# Side-chain swaps in a minibinder against an Actinomycetes monooxygenase

The starting design was a helical minibinder of 76 residues, modelled against an antibiotic biosynthesis monooxygenase from Actinomycetes. Every structure and binding outcome described here was computed by prediction, and none was measured.

Target sequence: MSVIRARAVNQGRSADWAEAKATAGQMVDLARDFDGVHYYEMYVDEAEHRLVNLAEYADEAAWRAWIQANRPLGSQLMTTVDVIAMEVYGELSPELRASIMSYTAATTYPRLAG

Starting binder: GLLELAEKYAEKEGGNEDYAFARYINESLDDEAALKALGLNDEKIEELKAAFIKTAENINEENVERLKAKIEELEQ

Backbone model:
Amino acid sequence: MSVIRARAVNQGRSADWAEAKATAGQMVDLARDFDGVHYYEMYVDEAEHRLVNLAEYADEAAWRAWIQANRPLGSQLMTTVDVIAMEVYGELSPELRASIMSYTAATTYPRLAG
Amino acid sequence: GLLELAEKYAEKEGGNEDYAFARYINESLDDEAALKALGLNDEKIEELKAAFIKTAENINEENVERLKAKIEELEQ
């Protein structure tokens, strides 16, 4: 129904850094033309080996479809990084919130009226 | 059944076993046909979903053990 936005900070390990970046690039490529993904961007800190993902999904169904399509790459990325921050903005069903929380202790921010 | 599969996955996975268990349950809930093949009818699947949602509010050892007990009950 309403858009959902997410910010994730991924801490890579030195040994896995090149693989982490390559995988993240493939995820950006997959997302480029994916229906319901308004943007899917990766930003890098080379010195700290960090990847910051910023994304916006049209609605919950779009995010669920994205997760399914991206599962192989997402699983691969998770072998190379630790998620050290996860923030989700928007209205989430209890089911989607629980799904997100099963991967990391995310902070969720529902929309303030307006 | 589901409990044994999830526990084996969690033991095999690196990192936090409570989160690994929760992830397995989360992904299982996306495949109701597989859950039915394991013997969970529609009513039990809804009970599992409700229990999982509650567990996910705070994934820790105590809450995951409670979820395991619920799954064991549902499989009897």

The binder sat on the target through its helices 2 and 4. On helix 2, Y19, A22 and R23 gathered around target S102, with Y19 also reaching Y103 and T104, and R23 reaching Y103. Binder N26 and E27 hydrogen-bonded to target S99 and Y103, respectively, and D30 formed a salt bridge with target R71. On helix 4, F52, I53 and A56 covered target A98, with I53 extending to P94 and E95. Binder F52 and the loop residue I59 also lay against target S102.

Each round altered the running best, initially this design, and was compared with it.

## Round 1: Y19V

Y19V was expected to reduce affinity sharply. The tyrosine on helix 2 had lain across target S102, Y103 and T104, whereas the valine variant could not be placed with confidence. A short, branched side chain probably could not span the same surface.

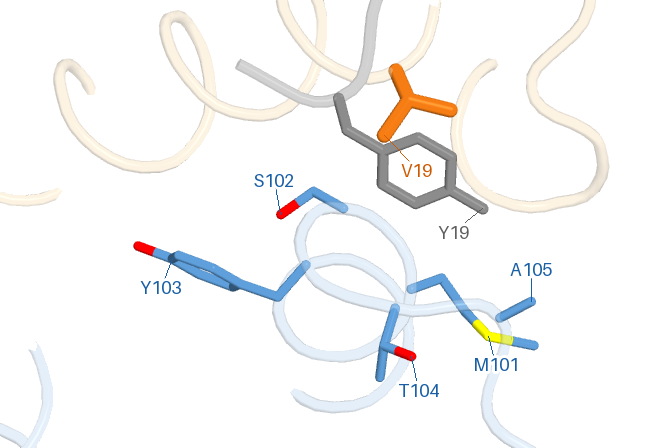
Binder swap Y19V near target M101 to A105, with the old side chain gray, the new one orange and target residues blue. Here and below, any dashes link polar atoms that lie close in one sampled model; some don't hold up in repeat predictions, and the text doesn't count them.

## Round 2: R23E + I53R

R23E + I53R was far inferior by the score. Binder R23 had rested on target S102 and Y103, and I53 on P94, E95 and A98, but the variant had no reliable docking position. One swap reversed a charge and the other put a charge at a nonpolar contact, so either could have been responsible.

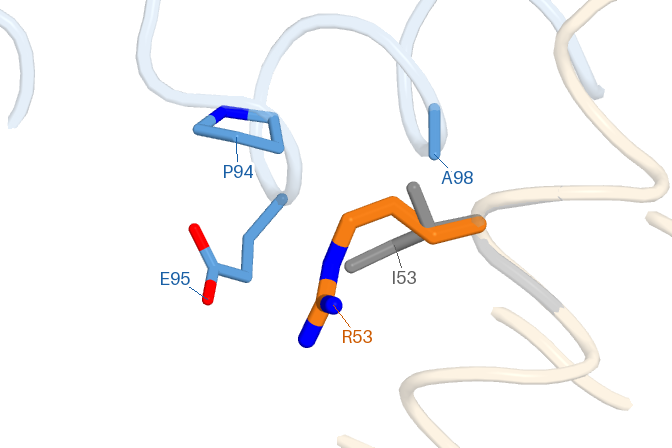
I53R laid onto the earlier design's pose, beside target P94, E95 and A98.

## Round 3: N26A + E75N

With N26A + E75N, the modelled interaction became much weaker. No convincing complex emerged. Alanine could not reproduce the hydrogen bond from binder N26 to target S99, while E75, on helix 5, had made no lasting target contact. The missing bond was the likelier cause, though the swaps were not separated.

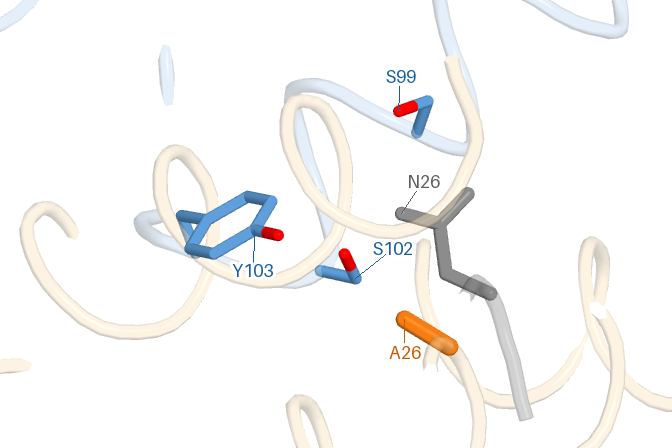
N26A laid onto the earlier design's pose, near target S99, S102 and Y103.

## Round 4: Y19R + E27W

Y19R + E27W was expected to enhance affinity and became the running best. Binder R19 covered the same target residues as the tyrosine, added A105 and hydrogen-bonded to the backbone of M101. W27 retained a hydrogen bond to target Y103 while packing against it and R71, as suits a broad ring bearing an NH group.

Elsewhere, binder R23 gained a hydrogen bond to the backbone of target S102, D30 lost its salt bridge to R71, and I59 loosened from S102. This round alone could not divide the credit between the swaps.

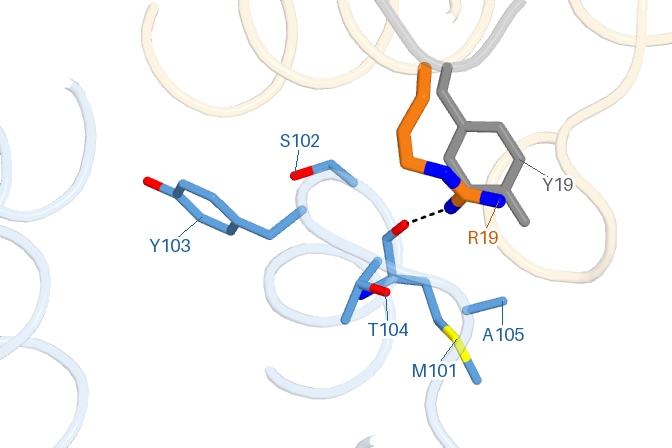
Y19R beside target M101, S102, Y103, T104 and A105.

## Round 5: N26D

N26D was expected to be a weaker binder than the running best. Aspartate kept the hydrogen bond and packing with target S99, although binder R19 lost touch with A105. These contacts explained little, but the site may prefer a neutral amide to a charge that is costly to shield from water.

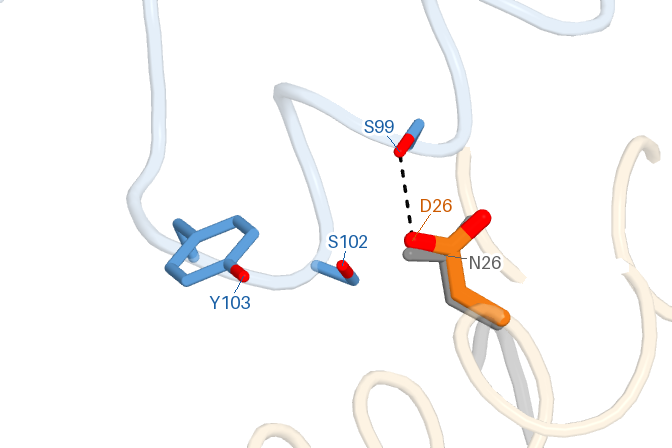
N26D alongside target S99, S102 and Y103.

## Round 6: N26D + E65A

The modelled interaction weakened greatly with N26D + E65A. Binder D26 still bonded to target S99, but the pose shifted and R19 came away from S102 and Y103. Position 65, on helix 5, had no steady target contact before or after. Since N26D alone had cost less, E65A apparently added an indirect penalty.

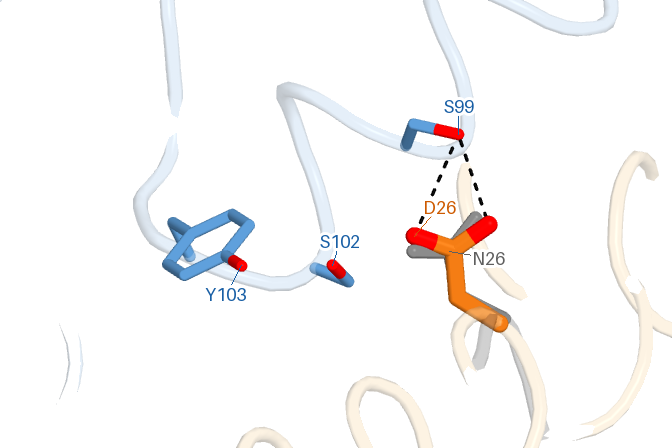
N26D, from the variant also carrying E65A, near target S99, S102 and Y103.

## Round 7: W27F + K49F

W27F + K49F was expected to reduce affinity severely. The binder's placement became uncertain. Phenylalanine lacked the NH with which W27 could bond to target Y103, and offered less surface to R71. On helix 4, K49 had only grazed target E95, but losing its positive charge near that acid may also have mattered.

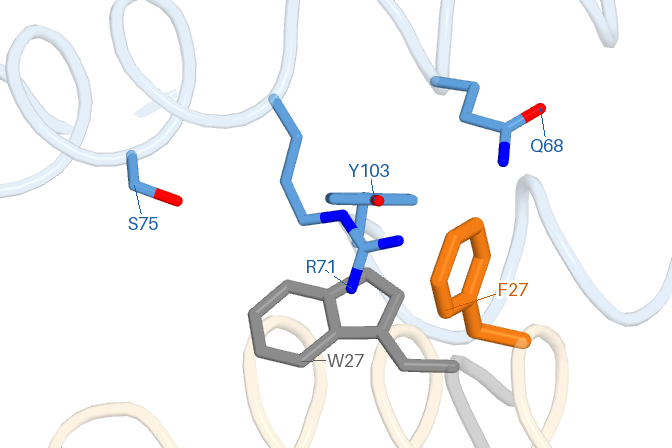
W27F laid onto the earlier design's pose, among target Q68, R71, S75 and Y103.

## Round 8: A22E + I59V

A22E + I59V proved far inferior by the score. Binder A22 had lightly touched target S102, and I59 had brushed M101 and S102, yet the variant found no dependable pose. Glutamate may have crowded the helix 2 face, or valine may have left a gap by the loop.

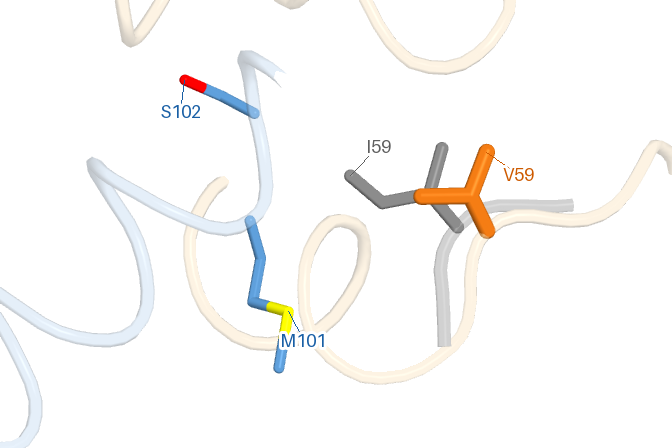
I59V laid onto the earlier design's pose, next to target M101 and S102.

## Round 9: R19N + A56V

R19N + A56V was expected to be a much weaker binder. No well-defined complex was predicted. Asparagine was probably too short to follow binder R19 along target M101 to A105, while valine added bulk where A56 met target A98. Their separate effects remained unknown.

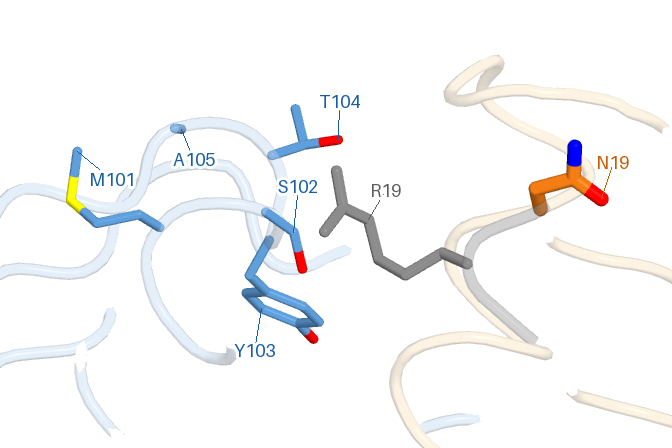
R19N beside the target stretch from M101 to A105.

## Round 10: N63I

N63I made the modelled interaction far weaker. Binder N63, on helix 5, had no persistent contact with the target, yet its replacement left the pose unresolved. The contacts did not explain this result.

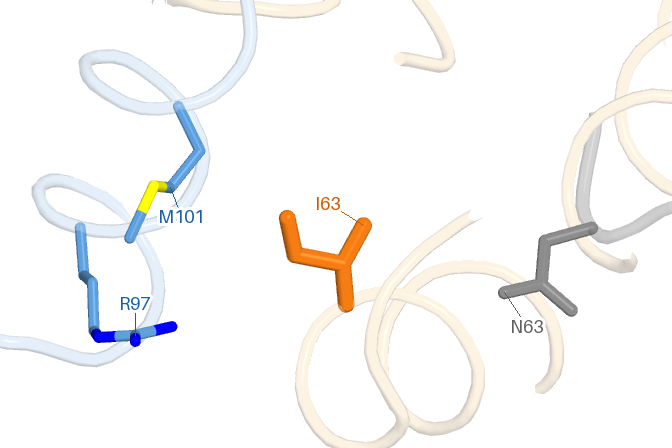
N63I laid onto the earlier design's pose, with target R97 and M101.

## Round 11: R19S

A large loss of affinity was predicted for R19S. Binder R19 had bonded to the backbone of target M101 and packed along S102 to A105, but the serine variant had no trustworthy placement. Together with the valine result, this suggested that position 19 needed a large side chain.

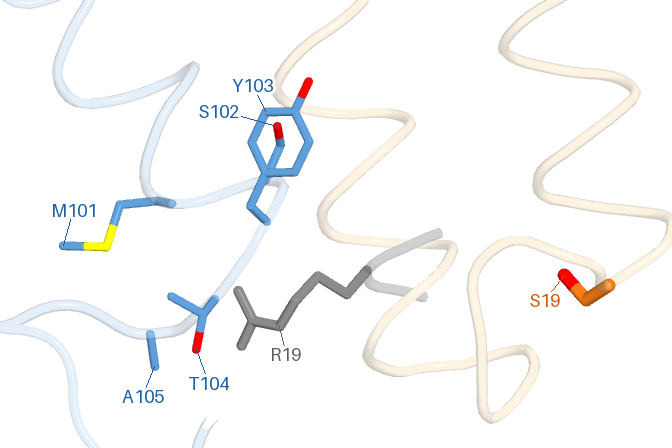
R19S laid onto the earlier design's pose, near target M101 to A105.

## Round 12: D30R

By the score, D30R was greatly inferior to the running best. The binder's aspartate had only skimmed target R64, whereas arginine brought a positive charge close to both R64 and R71. Repulsion was the likely cause, suggesting that a residue with little direct contact still had to suit the surrounding charge.

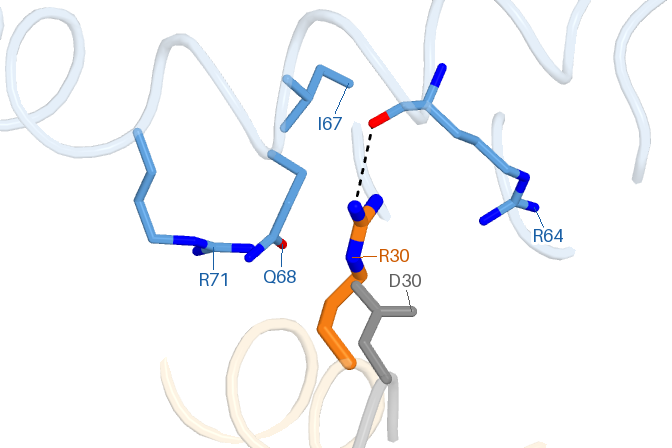
D30R among target R64, I67, Q68 and R71.

## Round 13: N26D + W27Y

N26D + W27Y was expected to reduce affinity. Binder D26 kept the contacts with target S99. Y27 preserved the packing on R71 and the hydrogen bond to Y103, but no longer packed on Y103. Binder R23 and F52 lost packing on target S102, while I59 regained it. Because N26D alone had also been unfavorable, tyrosine could not be blamed with certainty.

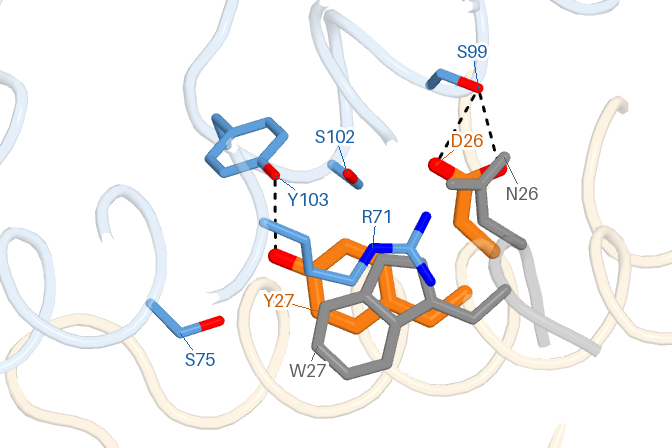
W27Y and N26D with target R71, S75, S99, S102 and Y103.

## Round 14: R19Y

R19Y was expected to be a much stronger binder and became the running best. The restored tyrosine packed on target S102, Y103 and T104, giving up arginine's contacts with M101 and A105. Meanwhile binder E13, on helix 1, gained a backbone hydrogen bond to target R13 and packing on M78 and T79. The rigid ring may have seated the binder so that helix 1 could engage.

The design now differed from the start only by E27W, which pointed to tryptophan as the source of the gain in round 4.

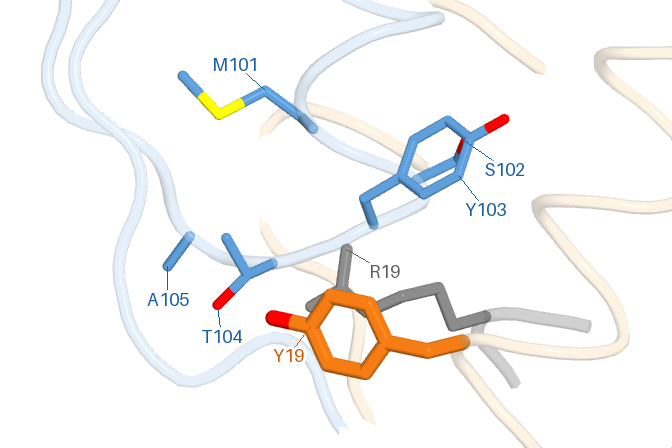
R19Y against target M101, S102, Y103, T104 and A105.

## Round 15: E13V + I53D

With E13V + I53D, expected affinity fell steeply. The variant could not be docked confidently. Valine shortened binder E13, which had reached target M78 and T79 and made a backbone bond with R13. Aspartate replaced the nonpolar I53 with a negative charge beside target E95. Either swap could have upset the interface.

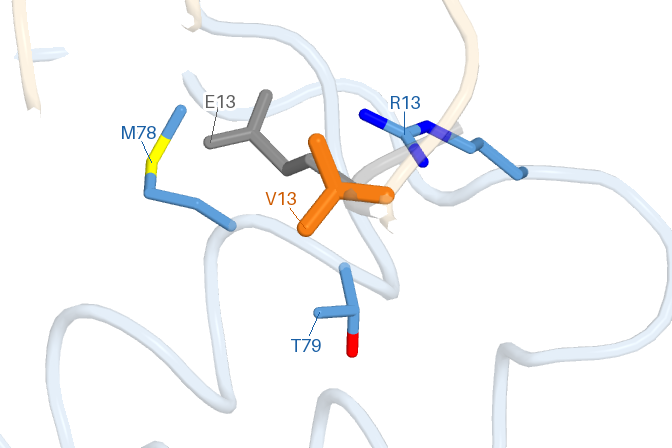
E13V laid onto the earlier design's pose, near target R13, M78 and T79.

## Round 16: I53V

The modelled interaction became much weaker with I53V. Valine, just one carbon smaller, still met target P94 and E95 but no longer reached A98. Binder E13 also lost its contacts with target R13, M78 and T79, suggesting that the fit of helix 4 influenced the seating of helix 1.

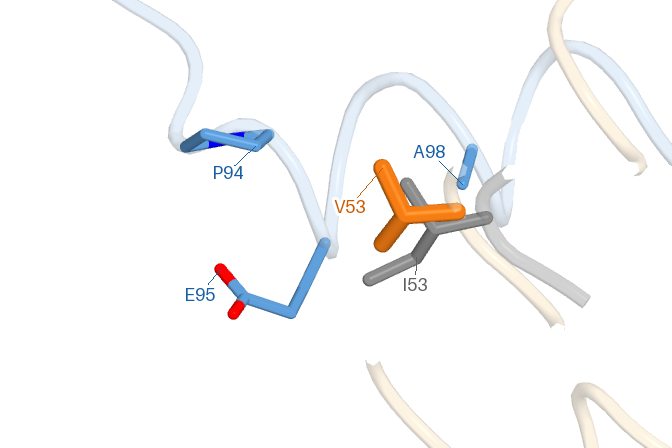
I53V beside target P94, E95 and A98.

## Round 17: D30P

D30P was expected to be a far weaker binder. In the running best, D30 formed a salt bridge with target R64 and both hydrogen-bonded to and packed on Q68. The proline variant settled into no clear pose. Proline removed the charge and, lacking a backbone NH, may also have distorted helix 2.

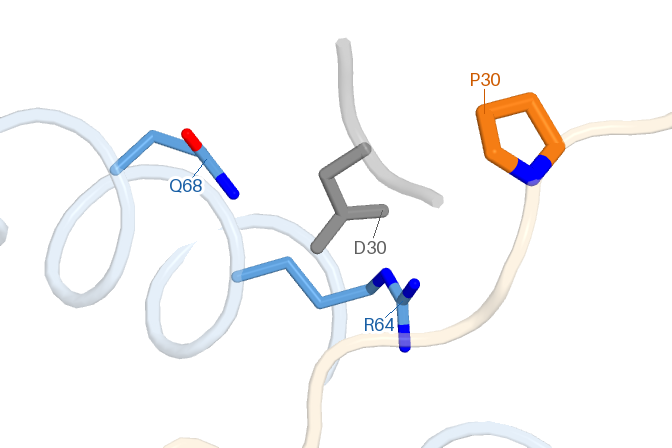
D30P laid onto the earlier design's pose, with target R64 and Q68.

## Round 18: I59Y

I59Y came out far inferior by the score. The binder's loop isoleucine had rested on target S102. Tyrosine kept that contact, reached M101 and hydrogen-bonded to the backbone of A98, but binder E13 disengaged from target R13, M78 and T79. The larger ring may have gained its local contacts by nudging the binder out of position.

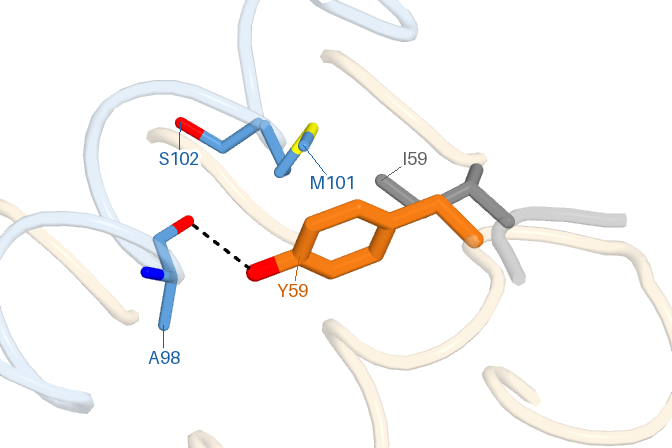
I59Y near target A98, M101 and S102.

## Round 19: I53R

I53R alone was expected to reduce affinity substantially. Arginine retained packing on target P94, E95 and A98 and added a salt bridge to E95. Binder E57 gained another with target R97, while F52 lost contact with S99. The contacts did not readily explain so large a drop, though exposed salt bridges may repay little of the cost of losing a snug nonpolar fit.

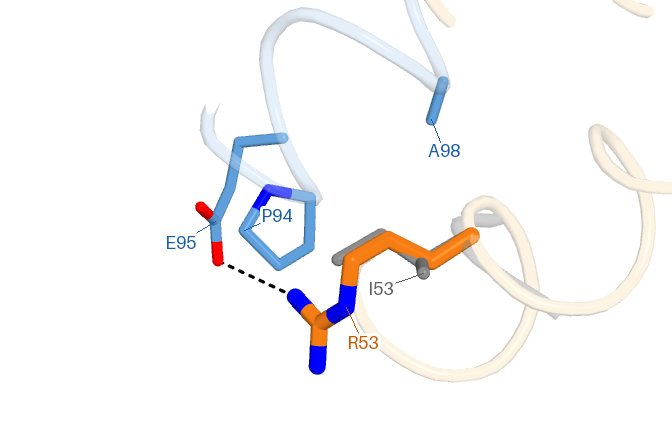
I53R with target P94, E95 and A98.

## The resulting design

The overall best was the round 14 design, which carried E27W as its only net swap. It was far superior to the start by the score, and its interface was predicted with confidence.

Final binder: GLLELAEKYAEKEGGNEDYAFARYINWSLDDEAALKALGLNDEKIEELKAAFIKTAENINEENVERLKAKIEELEQ

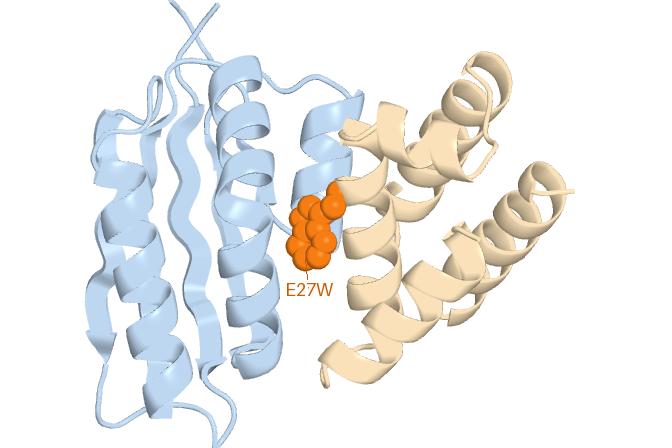
The final complex, with the target pale blue, the binder pale orange and the side chain that differs from the start, W27, as orange spheres.

## What the predictions favor

On binder helix 2, the predictions favored tyrosine at 19, lying across target S102 to T104, and tryptophan at 27, which in the final model packed on R71 and S75 and hydrogen-bonded to Y103. They preferred neutral asparagine at 26 for target S99, and aspartate at 30 for R64 and Q68. On helix 4, isoleucine at 53 suited target P94, E95 and A98 better than valine or arginine. In the loop, isoleucine at 59 suited S102 better than tyrosine.

Binder R23, F52 and A56 completed the central interface, and E13 extended it to target R13, M78 and T79, although none was swapped alone.

The predictions disfavored small side chains at 19, a negative charge at 26, a positive charge or proline at 30, and a bulky ring at 59. They also argued for caution at 63 and 65, away from any steady contact. This target appeared to reward side chains that preserved the seating of the whole binder more than ones that added a local hydrogen bond or salt bridge.